# Side-chain substitutions in a minibinder against a MoaB/Mog domain-containing protein

The target is a MoaB/Mog domain-containing protein from an Oscillospiraceae bacterium.

Target sequence: MNKMKCDLIFYLARRTSYCEKALKKQLEELSLGLNQVTASTTPVMLGEKLIESLNRCNLVFIIGGLGFTGKNGLSDVLSMALSATKVTSSDIRKLKNNVGKQYGYLIRCGKQMIVALPDKPEELSEMFSPALVKCIKDTYSIQ

Starting binder sequence: NSKSAIYYLIIFIFGLFGVKPTSKQKKEIKKFIKESDDDDETFLSFFKKLLKKLGLSEILQALESITQ

The predicted pose of the binder on its target:
């Protein structure tokens, strides 16, 4: 089978070159390729980029934007969406960050998955826990 | 379940576009998700149909311009 590819969107991100390298290393270990890398500095642009990416890829990573609160930040909106459910699900959950303070986030809709990660390479690498790796492998039938 | 995940993804994307759905729109979104039965449909196609049903023509036109 051909190697599956995913998209990466940087949102208000710093250290993008280092973060991209860290993500690529994790993707190689998962036998996944990187398709397009895009960037956004506003929520509307992020929404447009996300929908474009979901149109061409099943798996999309968003790096950055999690350290901001309020209108431009992602963590409040994602956290509120998760707290509206009574049960944590493998399809909608926070991702533990044992290195830093910011949670990551996962939303899985059938075969489409969005993973939101902090823009610090060490934190990003550590957040590819066995649980996240298993979730990705199971969703996409990767050995 | 996967239908709950779709609802929250829609709410997240609306939040990115600065749209706060009304209670009526939230009910319409949930109904639309529940009635959807095309497992092969892309999220983009599904989302465009939803935007049309909700009368959100500005967002729909923006999406059609960037995806054509």
């Amino acid at each position: 089978m051909n190697k599956m590819k995913c998209d990466l969107i940087f949102y208000l991100a710093r250290r993008t070159s280092y973060c991209e390298k860290a993500l690529k290393k994790q993707l190689e270990e998962l036998s996944l390729g990187l398709n397009q890398v895009t960037a956004s500095t506003t929520p509307v642009m992020l929404g447009e980029k996300l929908i474009e990416s979901l149109n061409r890829c099943n798996l999309v990573f968003i790096i950055g934007g999690l350290g901001f609160t309020g209108k431009n930040g992602l963590s409040d909106v994602l956290s509120m969406a998760l707290s509206a459910t009574k049960v944590t699900s493998s399809d909608i959950r926070k991702l533990k960050n044992n290195v830093g303070k910011q949670y990551g986030y996962l939303i899985r809709c059938g075969k489409q998955m969005i993973v939101a990660l902090p823009d610090k390479p060490e934190e990003l690498s550590e957040m590819f826990s066995p649980a996240l790796v298993k979730c990705i492998k199971d969703t996409y039938s990767i050995q | 379940n996967s239908k709950s995940a779709i609802y929250y993804l829609i709410i997240f994307i609306f939040g990115l576009f600065g749209v706060k759905p009304t209670s009526k729109q939230k009910k319409e979104i949930k109904k639309f998700i529940k009635e959807s039965d095309d497992d092969d449909e892309t999220f983009l196609s599904f989302f465009k149909k939803l935007l049309k049903k909700l009368g959100l023509s500005e967002i729909l036109q923006a999406l059609e311009s960037i995806t054509q």

All structures and binding outcomes described here are computer predictions, not measurements.

## Tyr8Thr, Ile13Gly and Leu63Gln

Together, Tyr8Thr, Ile13Gly and Leu63Gln make predicted binding far weaker than for the starting design, the first incumbent. Binder Tyr8 originally lies against target Ala81, Ala84, Thr85 and Ile92, while binder Ile13 and Leu63 both meet target Ile51. The variant cannot be placed reliably on the target. Lost hydrophobic surface and a helix-destabilizing glycine are plausible causes, but no substitution can be singled out.

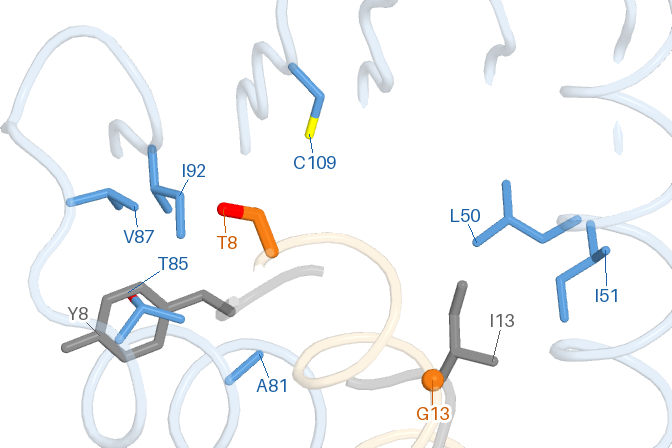
Tyr8Thr and Ile13Gly near target Ile51, Ala81, Thr85 and Ile92, with old side chains gray, new ones orange and target residues blue. Throughout, dashed lines are the polar contacts of just the one model drawn; the description keeps to bonds found in a majority of the models.

## Ser4Asn, Leu16Lys and Ile66Leu

Predicted binding is much weaker with Ser4Asn, Leu16Lys and Ile66Leu, and no dependable bound structure emerges. In the incumbent, Ser4 grazes target Ile92, Ile66 rests on target Glu48 and Glu52, and Leu16 fits against target Pro43, Leu46 and Gly47. A charge in that last, nonpolar site could be costly, although the variant does not separate the three effects.

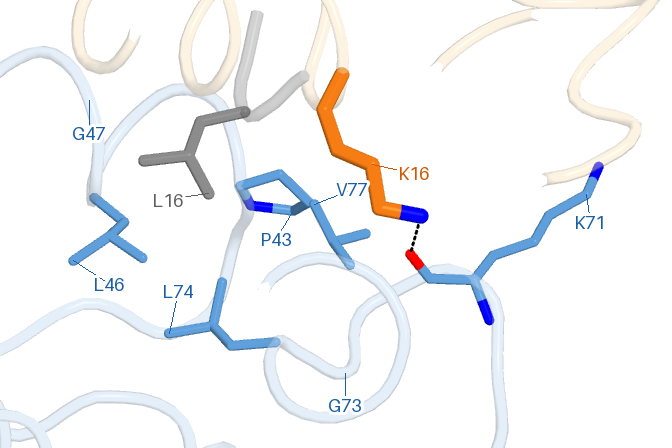
Leu16Lys beside target Pro43, Leu46, Gly47, Leu74 and Val77.

## Ala5Ser

Ala5Ser, in the binder's first helix, gives stronger predicted binding. Alanine contacts only target Ile92. Serine keeps that contact, reaches target Cys109 and hydrogen-bonds to Asp91 and the backbone of Arg108. A small hydroxyl-bearing side chain seems to suit these target strands, even though binder Tyr8 loses target Ala81 and binder Leu9 loses Cys109. This variant becomes the incumbent.

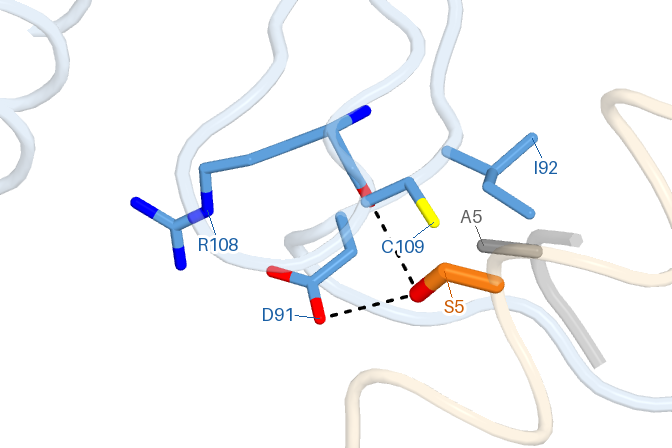
Ala5Ser with target Asp91, Ile92, Arg108 and Cys109.

## Leu16Phe

With Leu16Phe, predicted binding becomes far weaker. The incumbent's leucine sits against target Pro43, Leu46 and Gly47, and its backbone hydrogen-bonds to that of Val44. The ring may fit this site less well, but the variant yields no trustworthy complex in which to check. Leu16 stays.

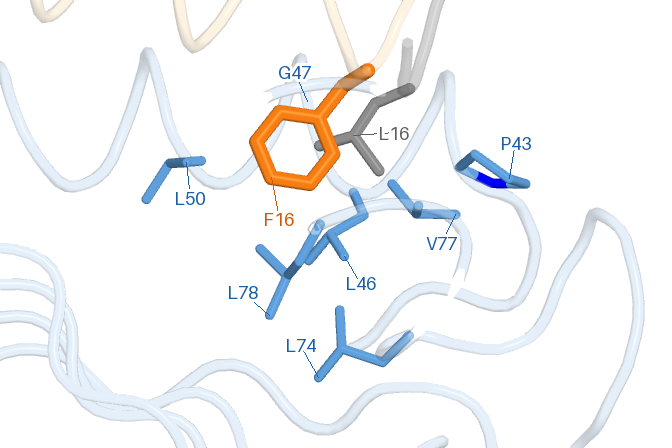
Leu16Phe among target Pro43, Leu46, Gly47, Leu50 and Val77.

## Ser5Lys

Ser5Lys weakens predicted binding. Lysine forms a salt bridge with target Asp91, but gives up serine's contacts with Ile92 and Cys109 and its hydrogen bond to the Arg108 backbone. The charge pair apparently does not make up for the close fit of the smaller residue, so Ser5 is kept.

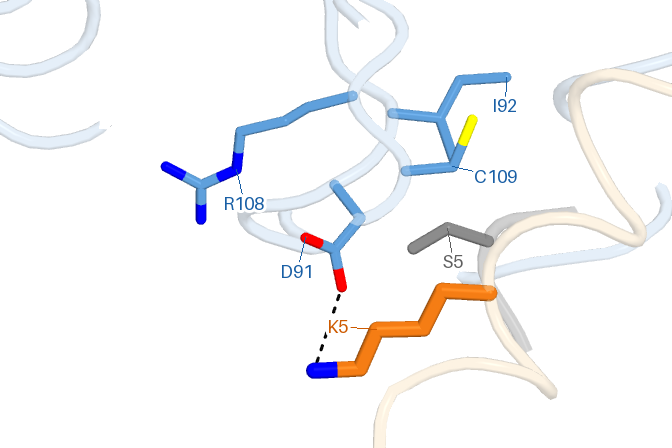
Ser5Lys with target Asp91, Ile92, Arg108 and Cys109.

## Leu9Tyr

Predicted binding is weaker for Leu9Tyr. Leucine touches target Ile107 and Ile114, and tyrosine adds Leu54 and Cys109. Elsewhere, binder Phe12 gains target Ile114, but binder Ser5 loses its bond to the Arg108 backbone, and binder Leu16 and Phe43 part from target Pro43 and Leu54, respectively. The larger side chain may gain its contacts by displacing its neighbours. The incumbent stands.

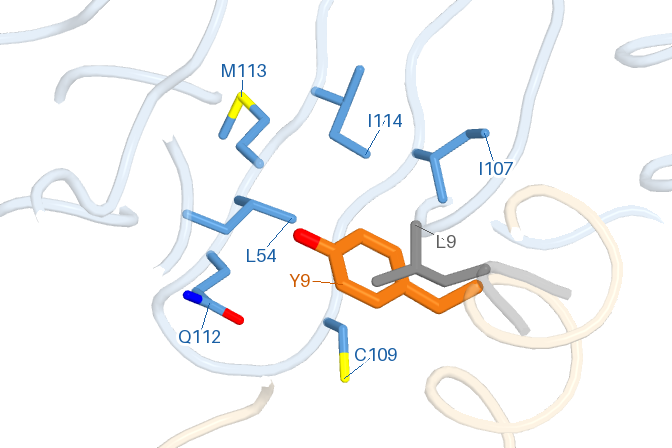
Leu9Tyr near target Leu54, Ile107, Cys109 and Ile114.

## Tyr8Phe

Tyr8Phe makes predicted binding far stronger. Tyrosine hydrogen-bonds to target Thr85 and lies against Thr85 and Ile92. Phenylalanine instead occupies a hydrophobic pocket formed by target Leu78, Ala81, Leu82, Val87, Ile92 and Ile107. Removing the hydroxyl probably lets the ring settle where a polar group would be costly to bury.

Nearby, binder Ile11 gains target Thr85, binder Leu9 trades Ile107 and Ile114 for Cys109, and binder Ser5 loses its bond to Asp91. The variant, carrying Ser5 and Phe8, is the new incumbent.

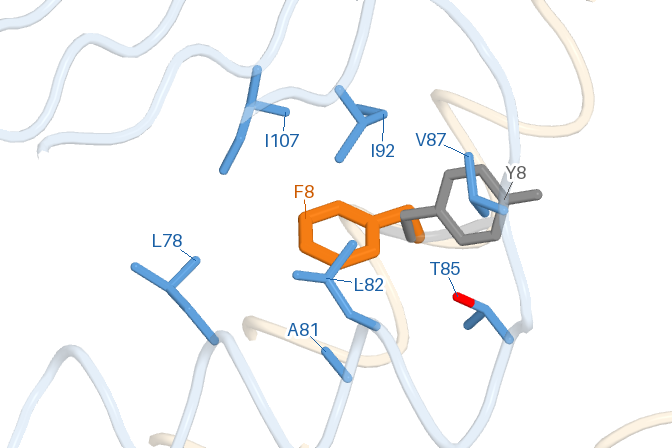
Tyr8Phe among target Leu78, Ala81, Leu82, Thr85, Val87, Ile92 and Ile107.

## Leu16Val

Much weaker predicted binding follows Leu16Val. In this incumbent, leucine meets target Pro43, Leu46, Gly47 and Val77. Valine retains only Leu46 and loses the backbone hydrogen bond to Val44, while binder Phe8 slips off target Leu78 and binder Ser5 off Ile92. The shorter, β-branched side chain, also less suited to a helix, seems unable to fill the site. Leucine is retained.

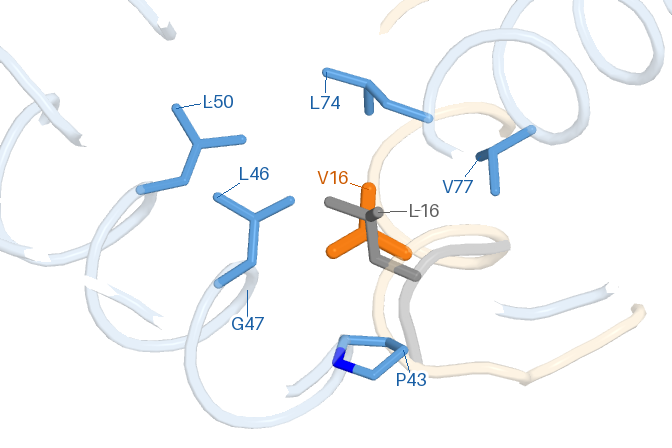
Leu16Val beside target Pro43, Leu46, Gly47 and Val77.

## Ile6Pro

Ile6Pro leaves predicted binding about the same. Isoleucine rests on target Cys109, which proline only brushes. Binder Ser5 loses its contacts with target Ile92, Arg108 and Cys109 but gains a backbone hydrogen bond to Asp91, and binder Ser4 picks up Arg108 and the Gly110 backbone. These changes may offset each other, and helices tolerate proline best near their start. The substitution is not carried forward.

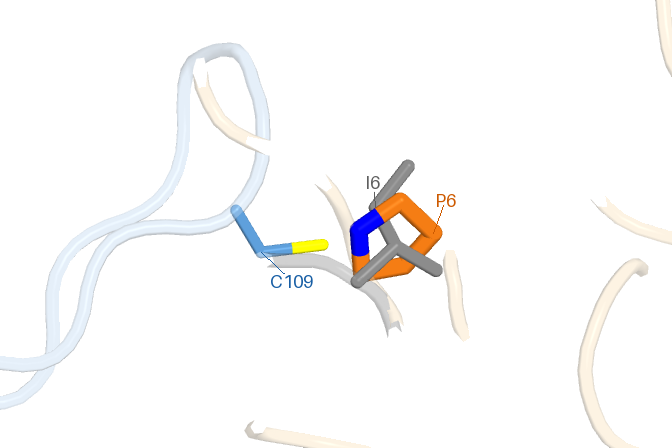
Ile6Pro next to target Cys109.

## Leu16Phe in the Phe8 background

On the present incumbent, Leu16Phe gives weaker predicted binding, a smaller setback than before. The ring keeps all of leucine's contacts, including the backbone bond to target Val44, and adds Leu74, while binder Ser5 loses target Ile92. The contacts do not clearly explain the decline. Phe8 may hold the complex together despite a poorer fit at position 16, which remains leucine.

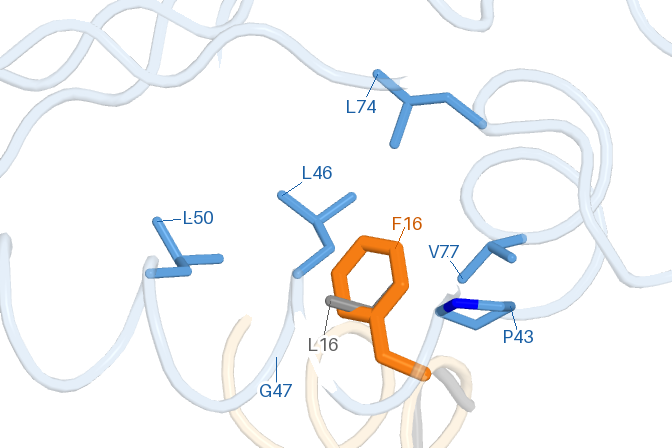
Leu16Phe with target Pro43, Leu46, Gly47, Leu74 and Val77.

## Ser4Glu

Predicted binding is essentially unchanged by Ser4Glu. Serine skims Val87 and Ser89 in a target loop, whereas glutamate lies along Val87 and hydrogen-bonds to the Thr88 backbone. Such contacts at the interface edge may be worth little because water competes for them. The incumbent keeps Ser4.

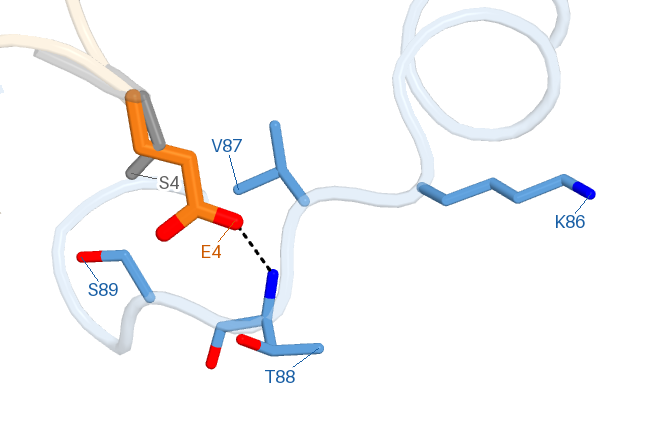
Ser4Glu beside target Lys86, Val87, Thr88 and Ser89.

## Phe8Met

Phe8Met leads to far weaker predicted binding. Methionine still touches target Ala81, Leu82, Ile92 and Ile107 and adds Thr85, but misses Leu78 and Val87. Binder Ile11, Leu16 and Phe43 also lose target Thr85, Val77 and Leu54, respectively. Hydrophobicity alone appears insufficient, as a flexible chain probably fills this pocket less well than a rigid ring. Phe8 remains.

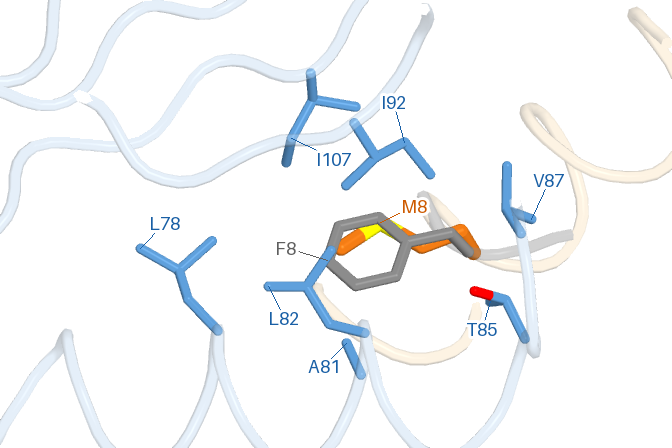
Phe8Met among target Leu78, Ala81, Leu82, Val87, Ile92 and Ile107.

## Phe12Ala

Phe12Ala makes little difference to predicted binding. The ring contacts target Leu74, Val77, Leu78 and Ile107, while alanine comes only marginally near Val77, Leu78 and Ala81. Binder Ser4 gains target Val87 and binder Leu9 gains Ile114, though these additions do not obviously explain why losing so much side chain is tolerated. The incumbent is unchanged.

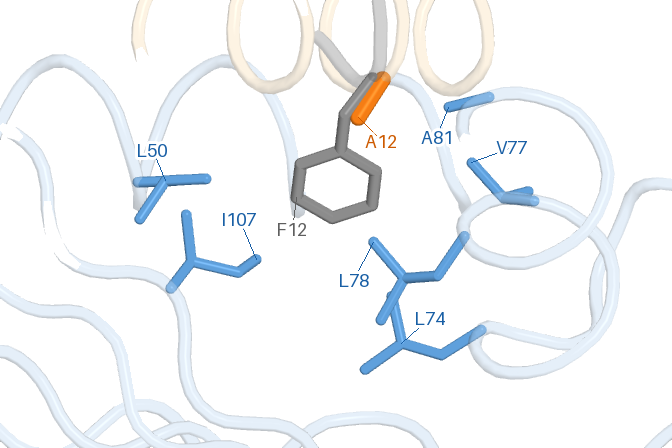
Phe12Ala near target Leu74, Val77, Leu78, Ala81 and Ile107.

## Phe17Tyr

With Phe17Tyr, predicted binding holds about level. Both rings lie against target Val44, Gly47 and Glu48, although tyrosine loses Ile51. Unlike at position 8, a hydroxyl is tolerated, perhaps because it can stay exposed to water. Phe17 is kept.

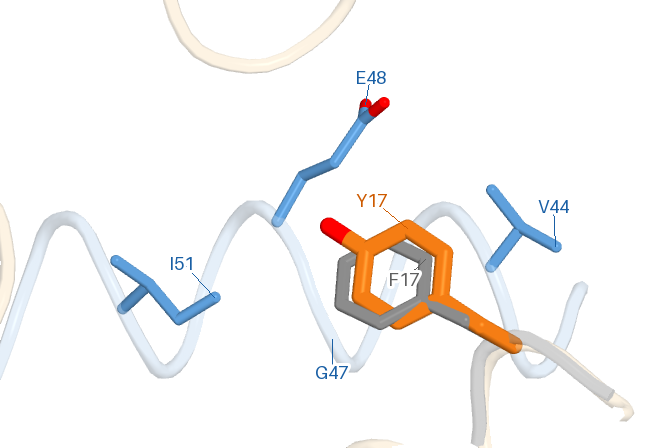
Phe17Tyr with target Val44, Gly47, Glu48 and Ile51.

## Leu16Asn

Predicted binding is far weaker with Leu16Asn, and the binder's position becomes uncertain. Asparagine is close to leucine in size, but would bring a polar amide to the nonpolar surface of target Pro43, Leu46, Gly47 and Val77. Together with the valine and phenylalanine variants, this suggests that the site selects for both shape and hydrophobicity. Leu16 stays.

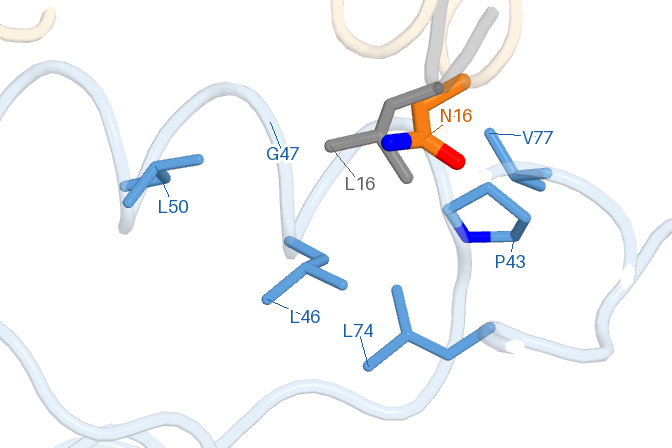
Leu16Asn laid onto the incumbent's pose, near target Pro43, Leu46, Gly47 and Val77.

## Ser4Glu, Ile6Leu and Ala62Arg

Combining Ser4Glu, Ile6Leu and Ala62Arg gives stronger predicted binding. Glu4 again contacts target Val87 and the Thr88 backbone, and Leu6 replaces isoleucine against target Cys109. In the binder's fourth helix, Ala62 hardly reaches target Glu48, whereas arginine forms a salt bridge with it and lies against Val44. Binder Ser5, Leu9 and Phe43 lose target Ile92, Cys109 and Leu54, respectively.

Ser4Glu alone was neutral, so the gain likely involves one or both of the other substitutions. The salt bridge is a plausible contributor, but no variant isolates it. All three pass into the new incumbent.

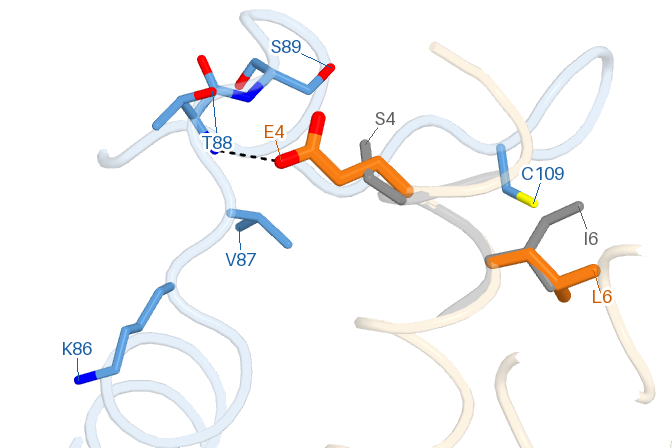
Ser4Glu and Ile6Leu with target Val87, Thr88, Ser89 and Cys109.

## Ser2Asn

Ser2Asn has no appreciable effect on predicted binding. Serine makes glancing contact with target Cys109, while asparagine hydrogen-bonds to the Gly110 backbone. So near the binder's terminus, that bond may be too exposed or mobile to matter, and it is not adopted.

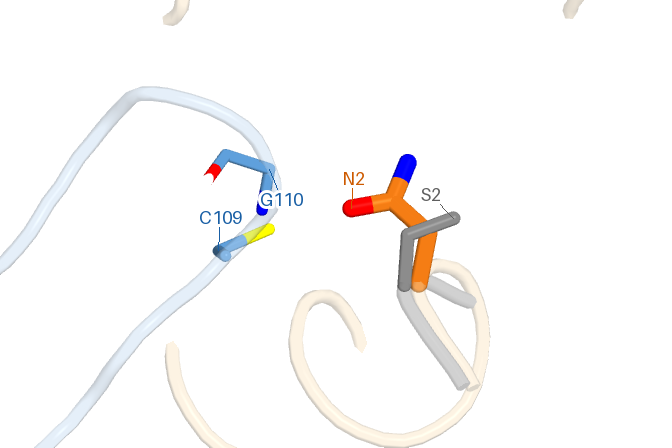
Ser2Asn beside target Cys109 and Gly110.

## The final design

The best design carries Ser4Glu, Ala5Ser, Ile6Leu, Tyr8Phe and Ala62Arg. Its predicted binding is far stronger than that of the starting design, and its interface is modelled with confidence.

Final binder sequence: NSKESLYFLIIFIFGLFGVKPTSKQKKEIKKFIKESDDDDETFLSFFKKLLKKLGLSEILQRLESITQ

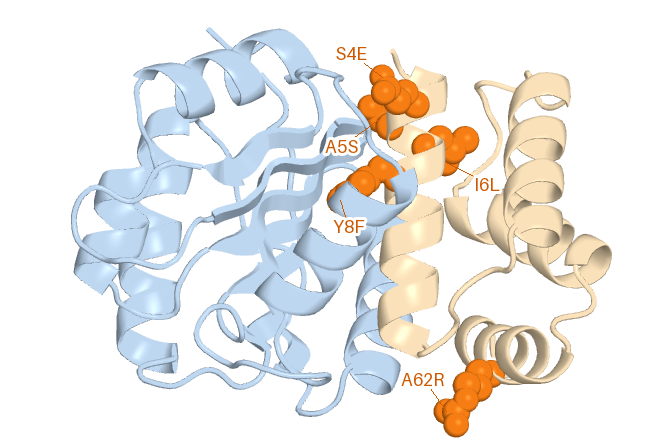
The final complex, with the target pale blue, the binder pale orange and side chains that differ from the start shown as orange spheres.

## What the target wants from a binder

The predictions favor a binder helix with two well-fitted hydrophobic anchors. Position 8 does best with phenylalanine, in the pocket around target Leu78, Leu82, Val87, Ile92 and Ile107, while tyrosine and methionine fare much worse. Position 16 does best with leucine, against target Pro43, Leu46, Gly47 and Val77, and shorter, aromatic or polar replacements are best avoided.

At binder position 5, near the target's Arg108 backbone, the predictions prefer serine to alanine or lysine, and at position 9 they prefer leucine to tyrosine. Binder Ile13, Leu44, Phe47 and Leu63 cover target Ile51, though none is tested alone. Arg62 opposite target Glu48 is favored only as part of a combination. Binder positions 2, 4, 6, 12 and 17 tolerate the single substitutions tried, and extra hydrogen bonds from positions 2 and 4 bring no predicted gain by themselves.